Target sequence: MKHKVKWTKRCEDGIKREVRVEITRGGLKWQFKRADEDRWDYDSQPTEEEWTTLEEILNLRARRGKGLTMQEAVRRQRRLG

Starting nanobody sequence: DVQLVESGGGLVNPGGSLRLSCAASGRTFSIGSTGWFRQAPGKEREFVVAINSKDISLDAVSLEGRFTISRDNAKNTVYLQINSLRPEDTAVYYCASTDSSRILLGVYPDDYDYWGQGTLVTVSS

Folding the sequences together gives this model.
Amino acid sequence: MKHKVKWTKRCEDGIKREVRVEITRGGLKWQFKRADEDRWDYDSQPTEEEWTTLEEILNLRARRGKGLTMQEAVRRQRRLG
Amino acid sequence: DVQLVESGGGLVNPGGSLRLSCAASGRTFSIGSTGWFRQAPGKEREFVVAINSKDISLDAVSLEGRFTISRDNAKNTVYLQINSLRPEDTAVYYCASTDSSRILLGVYPDDYDYWGQGTLVTVSS
Repeated sequence: MKHKVKWTKRCEDGIKREVRVEITRGGLKWQFKRADEDRWDYDSQPTEEEWTTLEEILNLRARRGKGLTMQEAVRRQRRLG
Repeated sequence: DVQLVESGGGLVNPGGSLRLSCAASGRTFSIGSTGWFRQAPGKEREFVVAINSKDISLDAVSLEGRFTISRDNAKNTVYLQINSLRPEDTAVYYCASTDSSRILLGVYPDDYDYWGQGTLVTVSS
């Protein structure tokens, strides 16, 4: 079963940016959407803040005994770029 | 000491919208994580949405984006906007806050130090 993580950031210009990450056996799929745009962006690379946010959310889930494996997989993906 | 006071609960029709407020005294919301939880009769308290000091917010996936948190630092108030209300949204809604530097986004009740008394939202069937 794939894992999905999502969150929203209010950017400095006041526009909300939604971030979604699907974590599968094949890696991570990042999707981004600004509230003032009509389409999802599948092509941009995550920012350092977005990587840090993903790792923190996975750390919260680690309290349930599943986050360590996901954290390690995400850290590997972050190092590879 | 920190006090959190929720307001805005009430009886609403299905499909409607409601905005809940959580006003704080004694501490500002801009320091740590602030979140909303809810508890329906006979169920566990469940996470709804949280926001941190960097304006990053996280909502429960099961709620399909119908719940939005925002913060007004000038009023030391956090809001919960609830849209497309359904009868299953009937619950007591709780505001919670922590200033712990170890909790960047709290999704569990134990992440939070301060709680309001709750405000009841009832969606008619």

The target was a bacterial integrase, possibly a single domain of it. The site combined strand residues (K6 to R10, and K16) with helical residues from E49 to R64. Both chains are numbered sequentially, without an antibody numbering scheme. All structures and binding effects described here were computed, and none was measured.

In the starting nanobody, CDR2 lay along the target's strand. Binder K54, D55 and S57 made backbone hydrogen bonds to target K9, R10 and T8, respectively, while binder I56 rested against target W7, K9 and E49, and binder L58 against target I57. CDR3 met the helical surface, with binder L104, V107, Y108 and D111 reaching target E56, L60, R63 and R64. This design was the first baseline, and each substitution was made in the current baseline.

In trial 1, I56N ranked worse than the baseline. The binder's isoleucine had packed against target W7, K9 and E49, whereas the asparagine variant could not be placed reliably on the target. A polar amide was probably a poor partner for the tryptophan ring and the aliphatic stems of the charged residues.

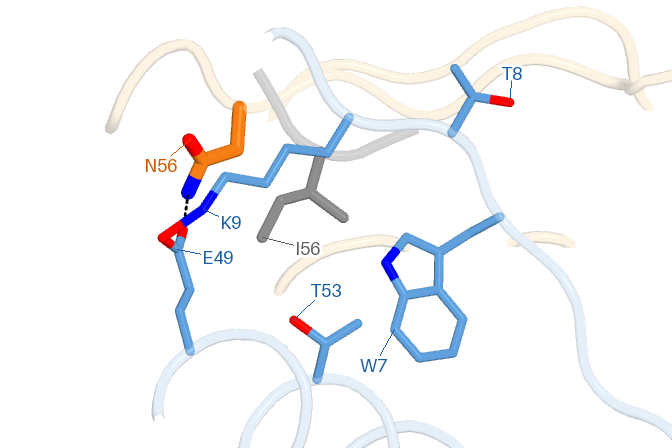
I56N is shown near target W7, T8, K9, E49 and T53, with the old side chain gray, the new one orange and target residues blue. Here and below, any dashes link polar atoms that lie close in one sampled model; the text goes by what most predictions agree on, which may be fewer bonds.

Trial 2, I56V+L105N, was predicted to be damaging, and its binding geometry was uncertain. Valine shortened the side chain facing target W7, while asparagine replaced a CDR3 leucine that grazed target L60. Both removed nonpolar surface, but their effects could not be separated.

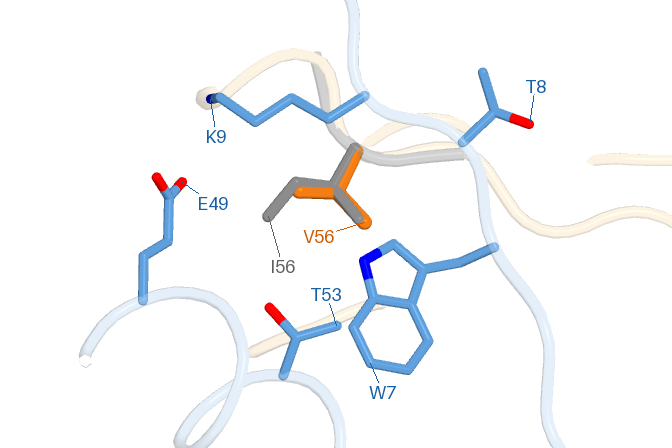
I56V is shown with target W7, T8, K9, E49 and T53.

D55A, in trial 3, scored below the baseline and gave no dependable model of the complex. The binder's aspartate had lain against target R10, pairing with its backbone and forming a salt bridge with its side chain. Alanine could in principle keep the backbone bond, so the missing carboxylate was a likely cause.

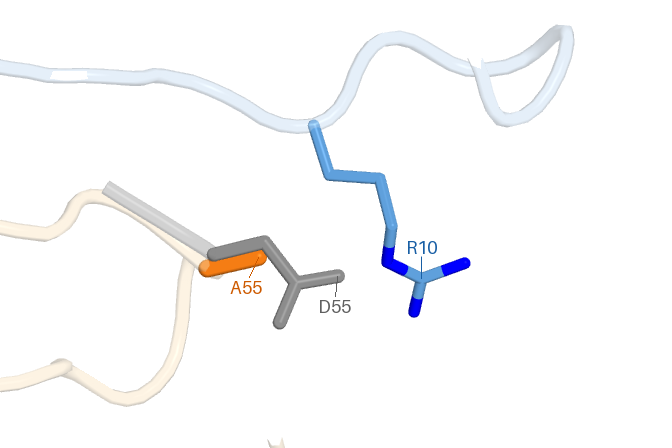
D55A is overlaid on the earlier pose beside target R10.

Trial 4 tested D55F, which was computed to be unfavorable. An aromatic ring can stack on arginine, yet no convincing placement against target R10 emerged. Together with alanine, this suggested that the binder position needed charge or polarity more than bulk.

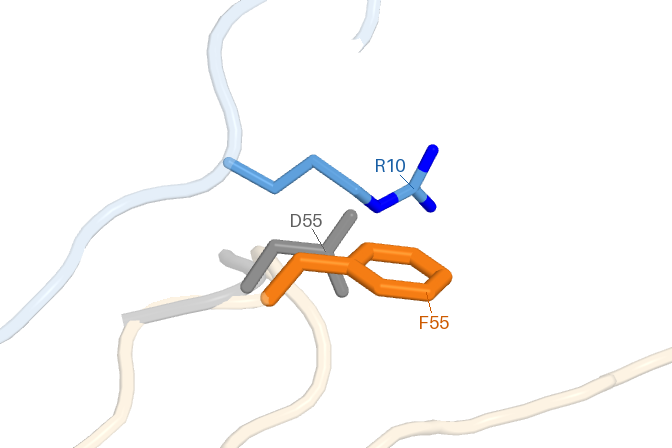
D55F is overlaid on the earlier pose beside target R10.

In trial 5, S57P was expected to hurt binding and left the pose unresolved. The binder's serine had hydrogen-bonded to the backbone of target T8. Proline has neither a backbone NH nor a hydroxyl, and it restricts the chain, any of which could have disturbed the pairing.

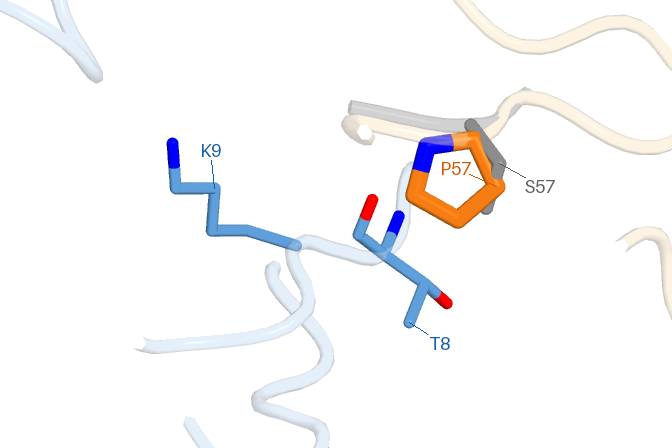
S57P is overlaid on the earlier pose near target T8 and K9.

Trial 6, G106S+D110E, ranked better and became the baseline. Neither original CDR3 residue had a steady target contact; the new serine brushed target L60 and the glutamate brushed target R63. Meanwhile, binder L58 and V107 lost their packing on target I57 and L60, respectively. The longer acid may have reached the helix's arginines more easily, but such faint contacts did not establish which substitution helped.

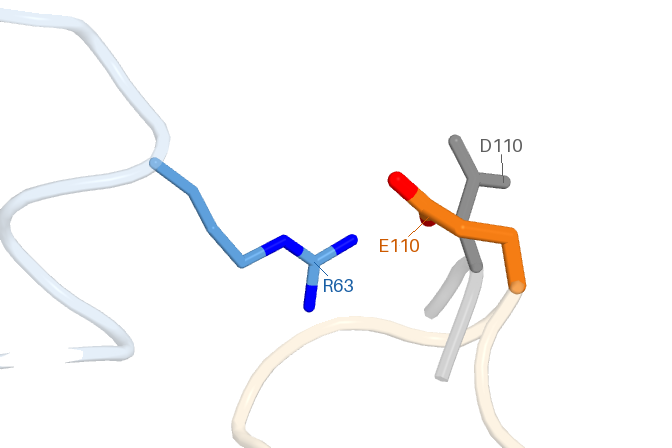
D110E is shown with target R63.

L58Y, in trial 7, was predicted to be tolerated, with little change in rank, and was not kept. The binder's leucine had only skimmed target K6 and I57, whereas tyrosine packed against I57. Closer contact alone brought no computed advantage.

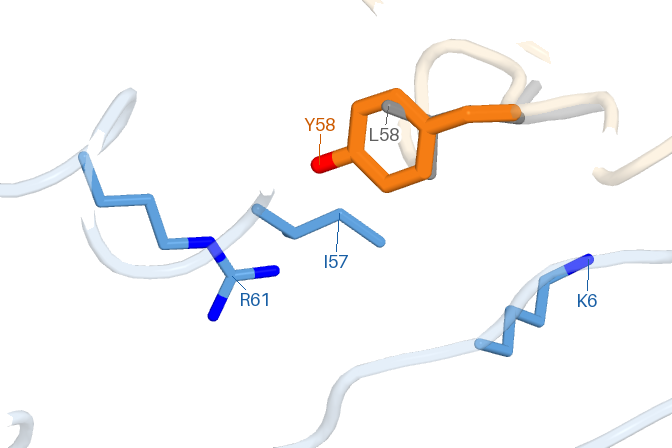
L58Y is shown with target K6, I57 and R61.

In trial 8, S57T scored far below the baseline, with no reliable pose. Threonine retained the hydroxyl and backbone NH of the binder's serine but added a branching methyl group. The pairing with target T8 therefore seemed sensitive to crowding or to backbone preference.

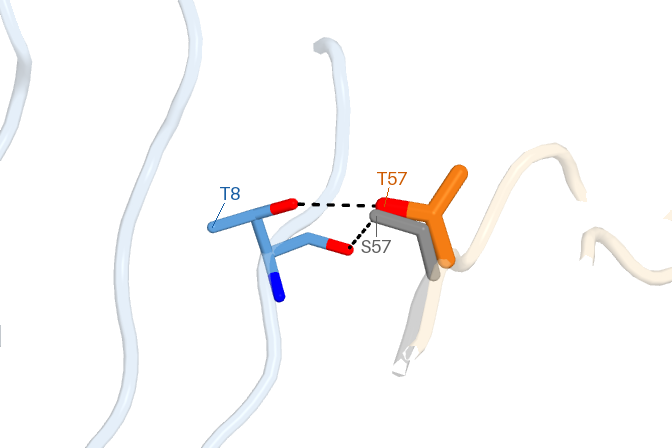
S57T is shown with target T8.

Trial 9, I56D, was computed to be strongly unfavorable, and the binder's position became uncertain. Aspartate put a negative charge where isoleucine had packed against target W7, K9 and E49. As with asparagine, nonpolar surface was lost, and repulsion from E49 may have added to the cost.

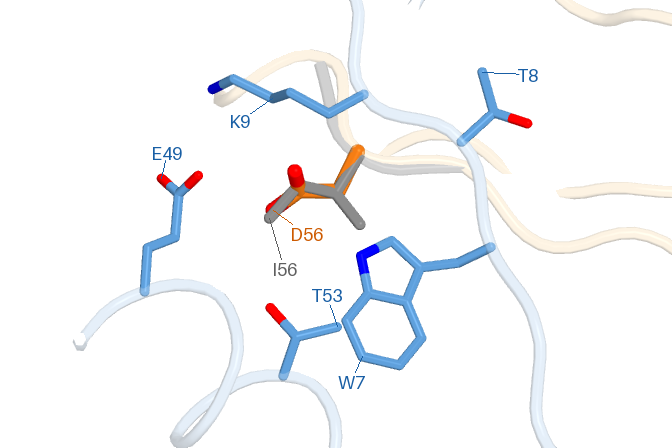
I56D is overlaid on the earlier pose among target W7, T8, K9, E49 and T53.

F29S, in trial 10, was predicted to be advantageous and was carried forward. Neither side chain at this CDR1 position made steady contact with the target, and elsewhere binder I56 lost its packing on target K9. The contacts did not explain the gain.

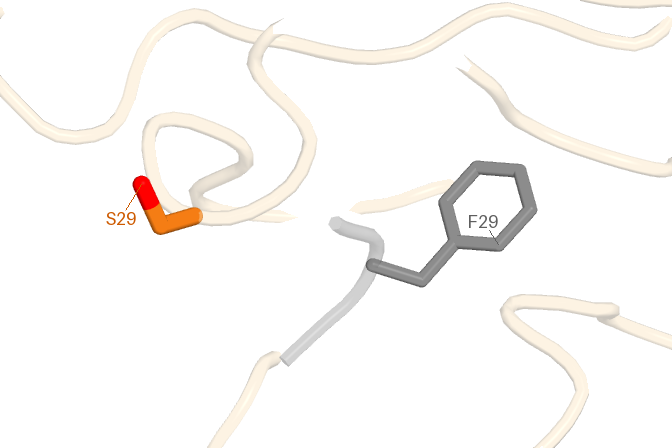
F29S is shown with the old binder overlaid on the new pose and no target residue close enough to draw.

Trial 11, I56W+S57L, ranked far worse and yielded no trustworthy complex. Both substitutions enlarged CDR2 residues, one facing target W7 and E49 and the other paired with target T8. Crowding was plausible, although neither substitution could be blamed individually.

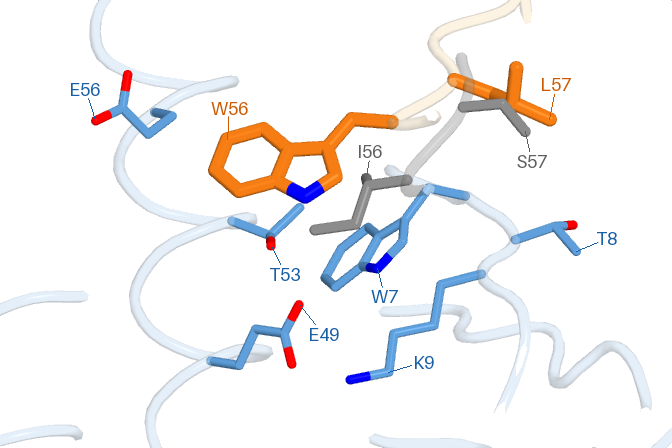
I56W+S57L is shown with target W7, T8, K9, E49, T53 and E56.

In trial 12, D59S was expected to hurt binding severely, and no clear pose was found. The binder's aspartate had made only glancing contact with target K6, too little to explain so large an effect. It may have supported the loop or provided longer-range attraction to the basic strand.

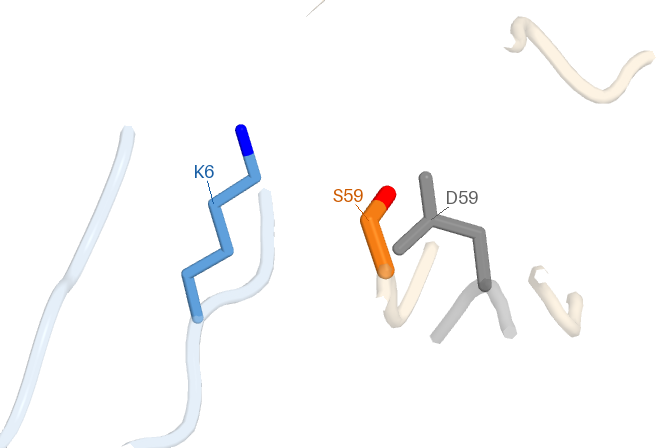
D59S is shown with target K6.

Trial 13, S57D+L105E, was predicted to be highly damaging, again without a dependable pose. It placed one acid in the binder segment paired with target T8 and another beside hydrophobic target L60. Either could have been costly to shield from water.

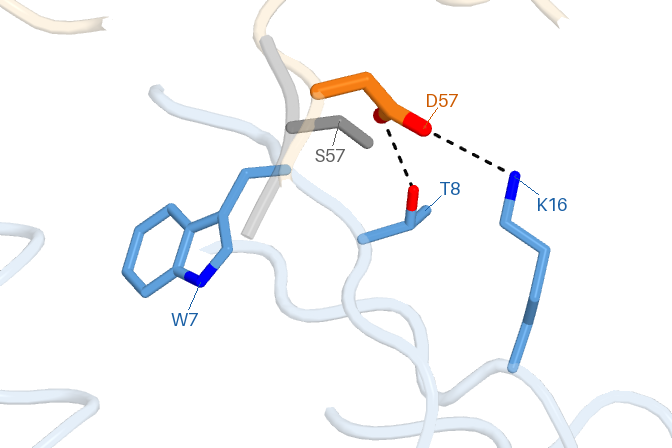
S57D is shown with target W7, T8 and K16.

S57D+Y108L, in trial 14, scored far below the baseline and also left the complex poorly defined. Besides altering the serine opposite target T8, it removed a binder tyrosine that hydrogen-bonded to the backbone of target L60 and packed against L60, R63 and R64. Leucine lacked both ring and hydroxyl, but because S57D was present, the tyrosine's own contribution remained unknown.

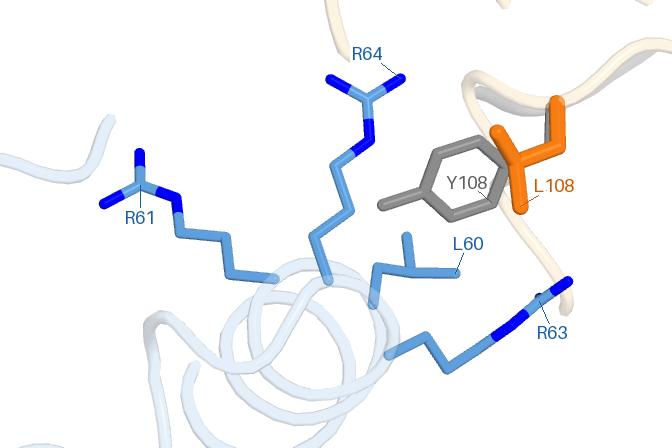
Y108L is overlaid on the earlier pose near target L60, R61, R63 and R64.

In trial 15, L105F was computed to be favorable and entered the baseline. Like leucine, the phenylalanine only grazed target L60, although binder I56 regained its packing on target K9. A larger nonpolar residue may have settled the binder's position, but its direct contacts offered little explanation.

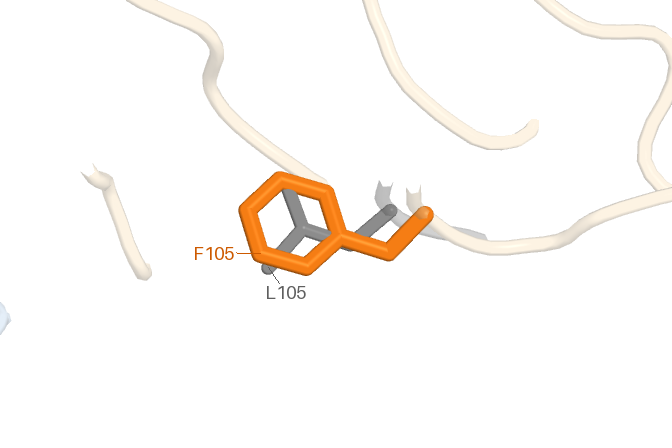
L105F is shown with no target residue close enough to draw.

Trial 16, S53W+L104F, scored above the baseline and was kept. Binder position 53 had no steady target contact before or after. Binder L104 had by then lost steady contact too, but F104 packed against target T53 and E56. Binder F105 now packed on target I57 and L60, and binder S57 regained a hydrogen bond to the T8 backbone. In exchange, binder D55 and E110 lost salt bridges to target R10 and R64, respectively, and binder I56 lost its packing on K9. Broader aromatic coverage of the helix may have outweighed these losses, though neither substitution was tested alone.

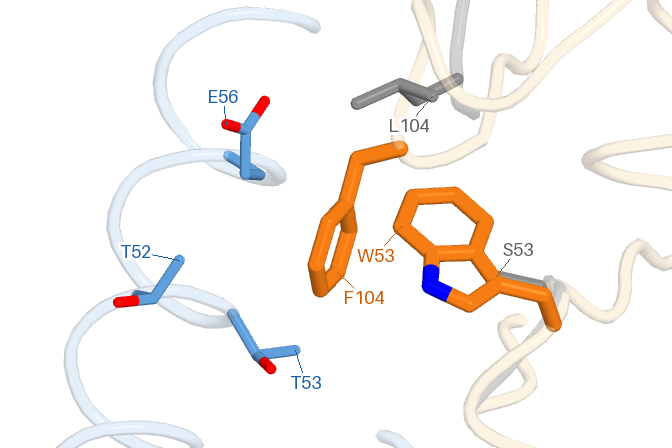
S53W+L104F is shown with target T52, T53 and E56.

The best design overall thus carried F29S+S53W+L104F+L105F+G106S+D110E. It ranked far better than the start, and its interface was predicted with confidence.

Final nanobody sequence: DVQLVESGGGLVNPGGSLRLSCAASGRTSSIGSTGWFRQAPGKEREFVVAINWKDISLDAVSLEGRFTISRDNAKNTVYLQINSLRPEDTAVYYCASTDSSRIFFSVYPEDYDYWGQGTLVTVSS

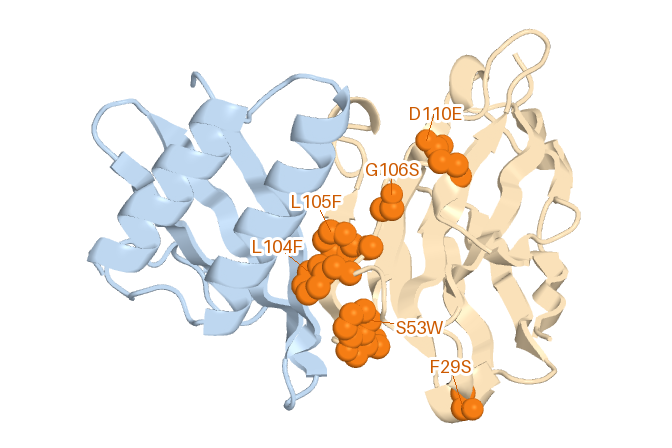
The whole final complex is shown with the target pale blue, the binder pale orange and side chains that differ from the start as orange spheres.

Along the target's strand, the predictions favored an unchanged CDR2, with the backbone of binder residues 54, 55 and 57 bonded to target T8 through R10. They preferred isoleucine at binder position 56 against target W7 and E49, a small serine at 57, and aspartate at 55 and 59, even though the D55 salt bridge did not persist. Position 58 accepted leucine or tyrosine beside target I57.

On the helix, the favored design placed phenylalanines at binder positions 104 and 105 over target T53, E56, I57 and L60, kept Y108 against target L60, R63 and R64, and paired binder E110 and D111 with target R63. The predictions argued against polar residues at binder position 56, proline or even slightly greater bulk at 57, and removal of the acids at 55 and 59. Polar residues at 105 and loss of Y108 were also suspect, but were tested only alongside other substitutions.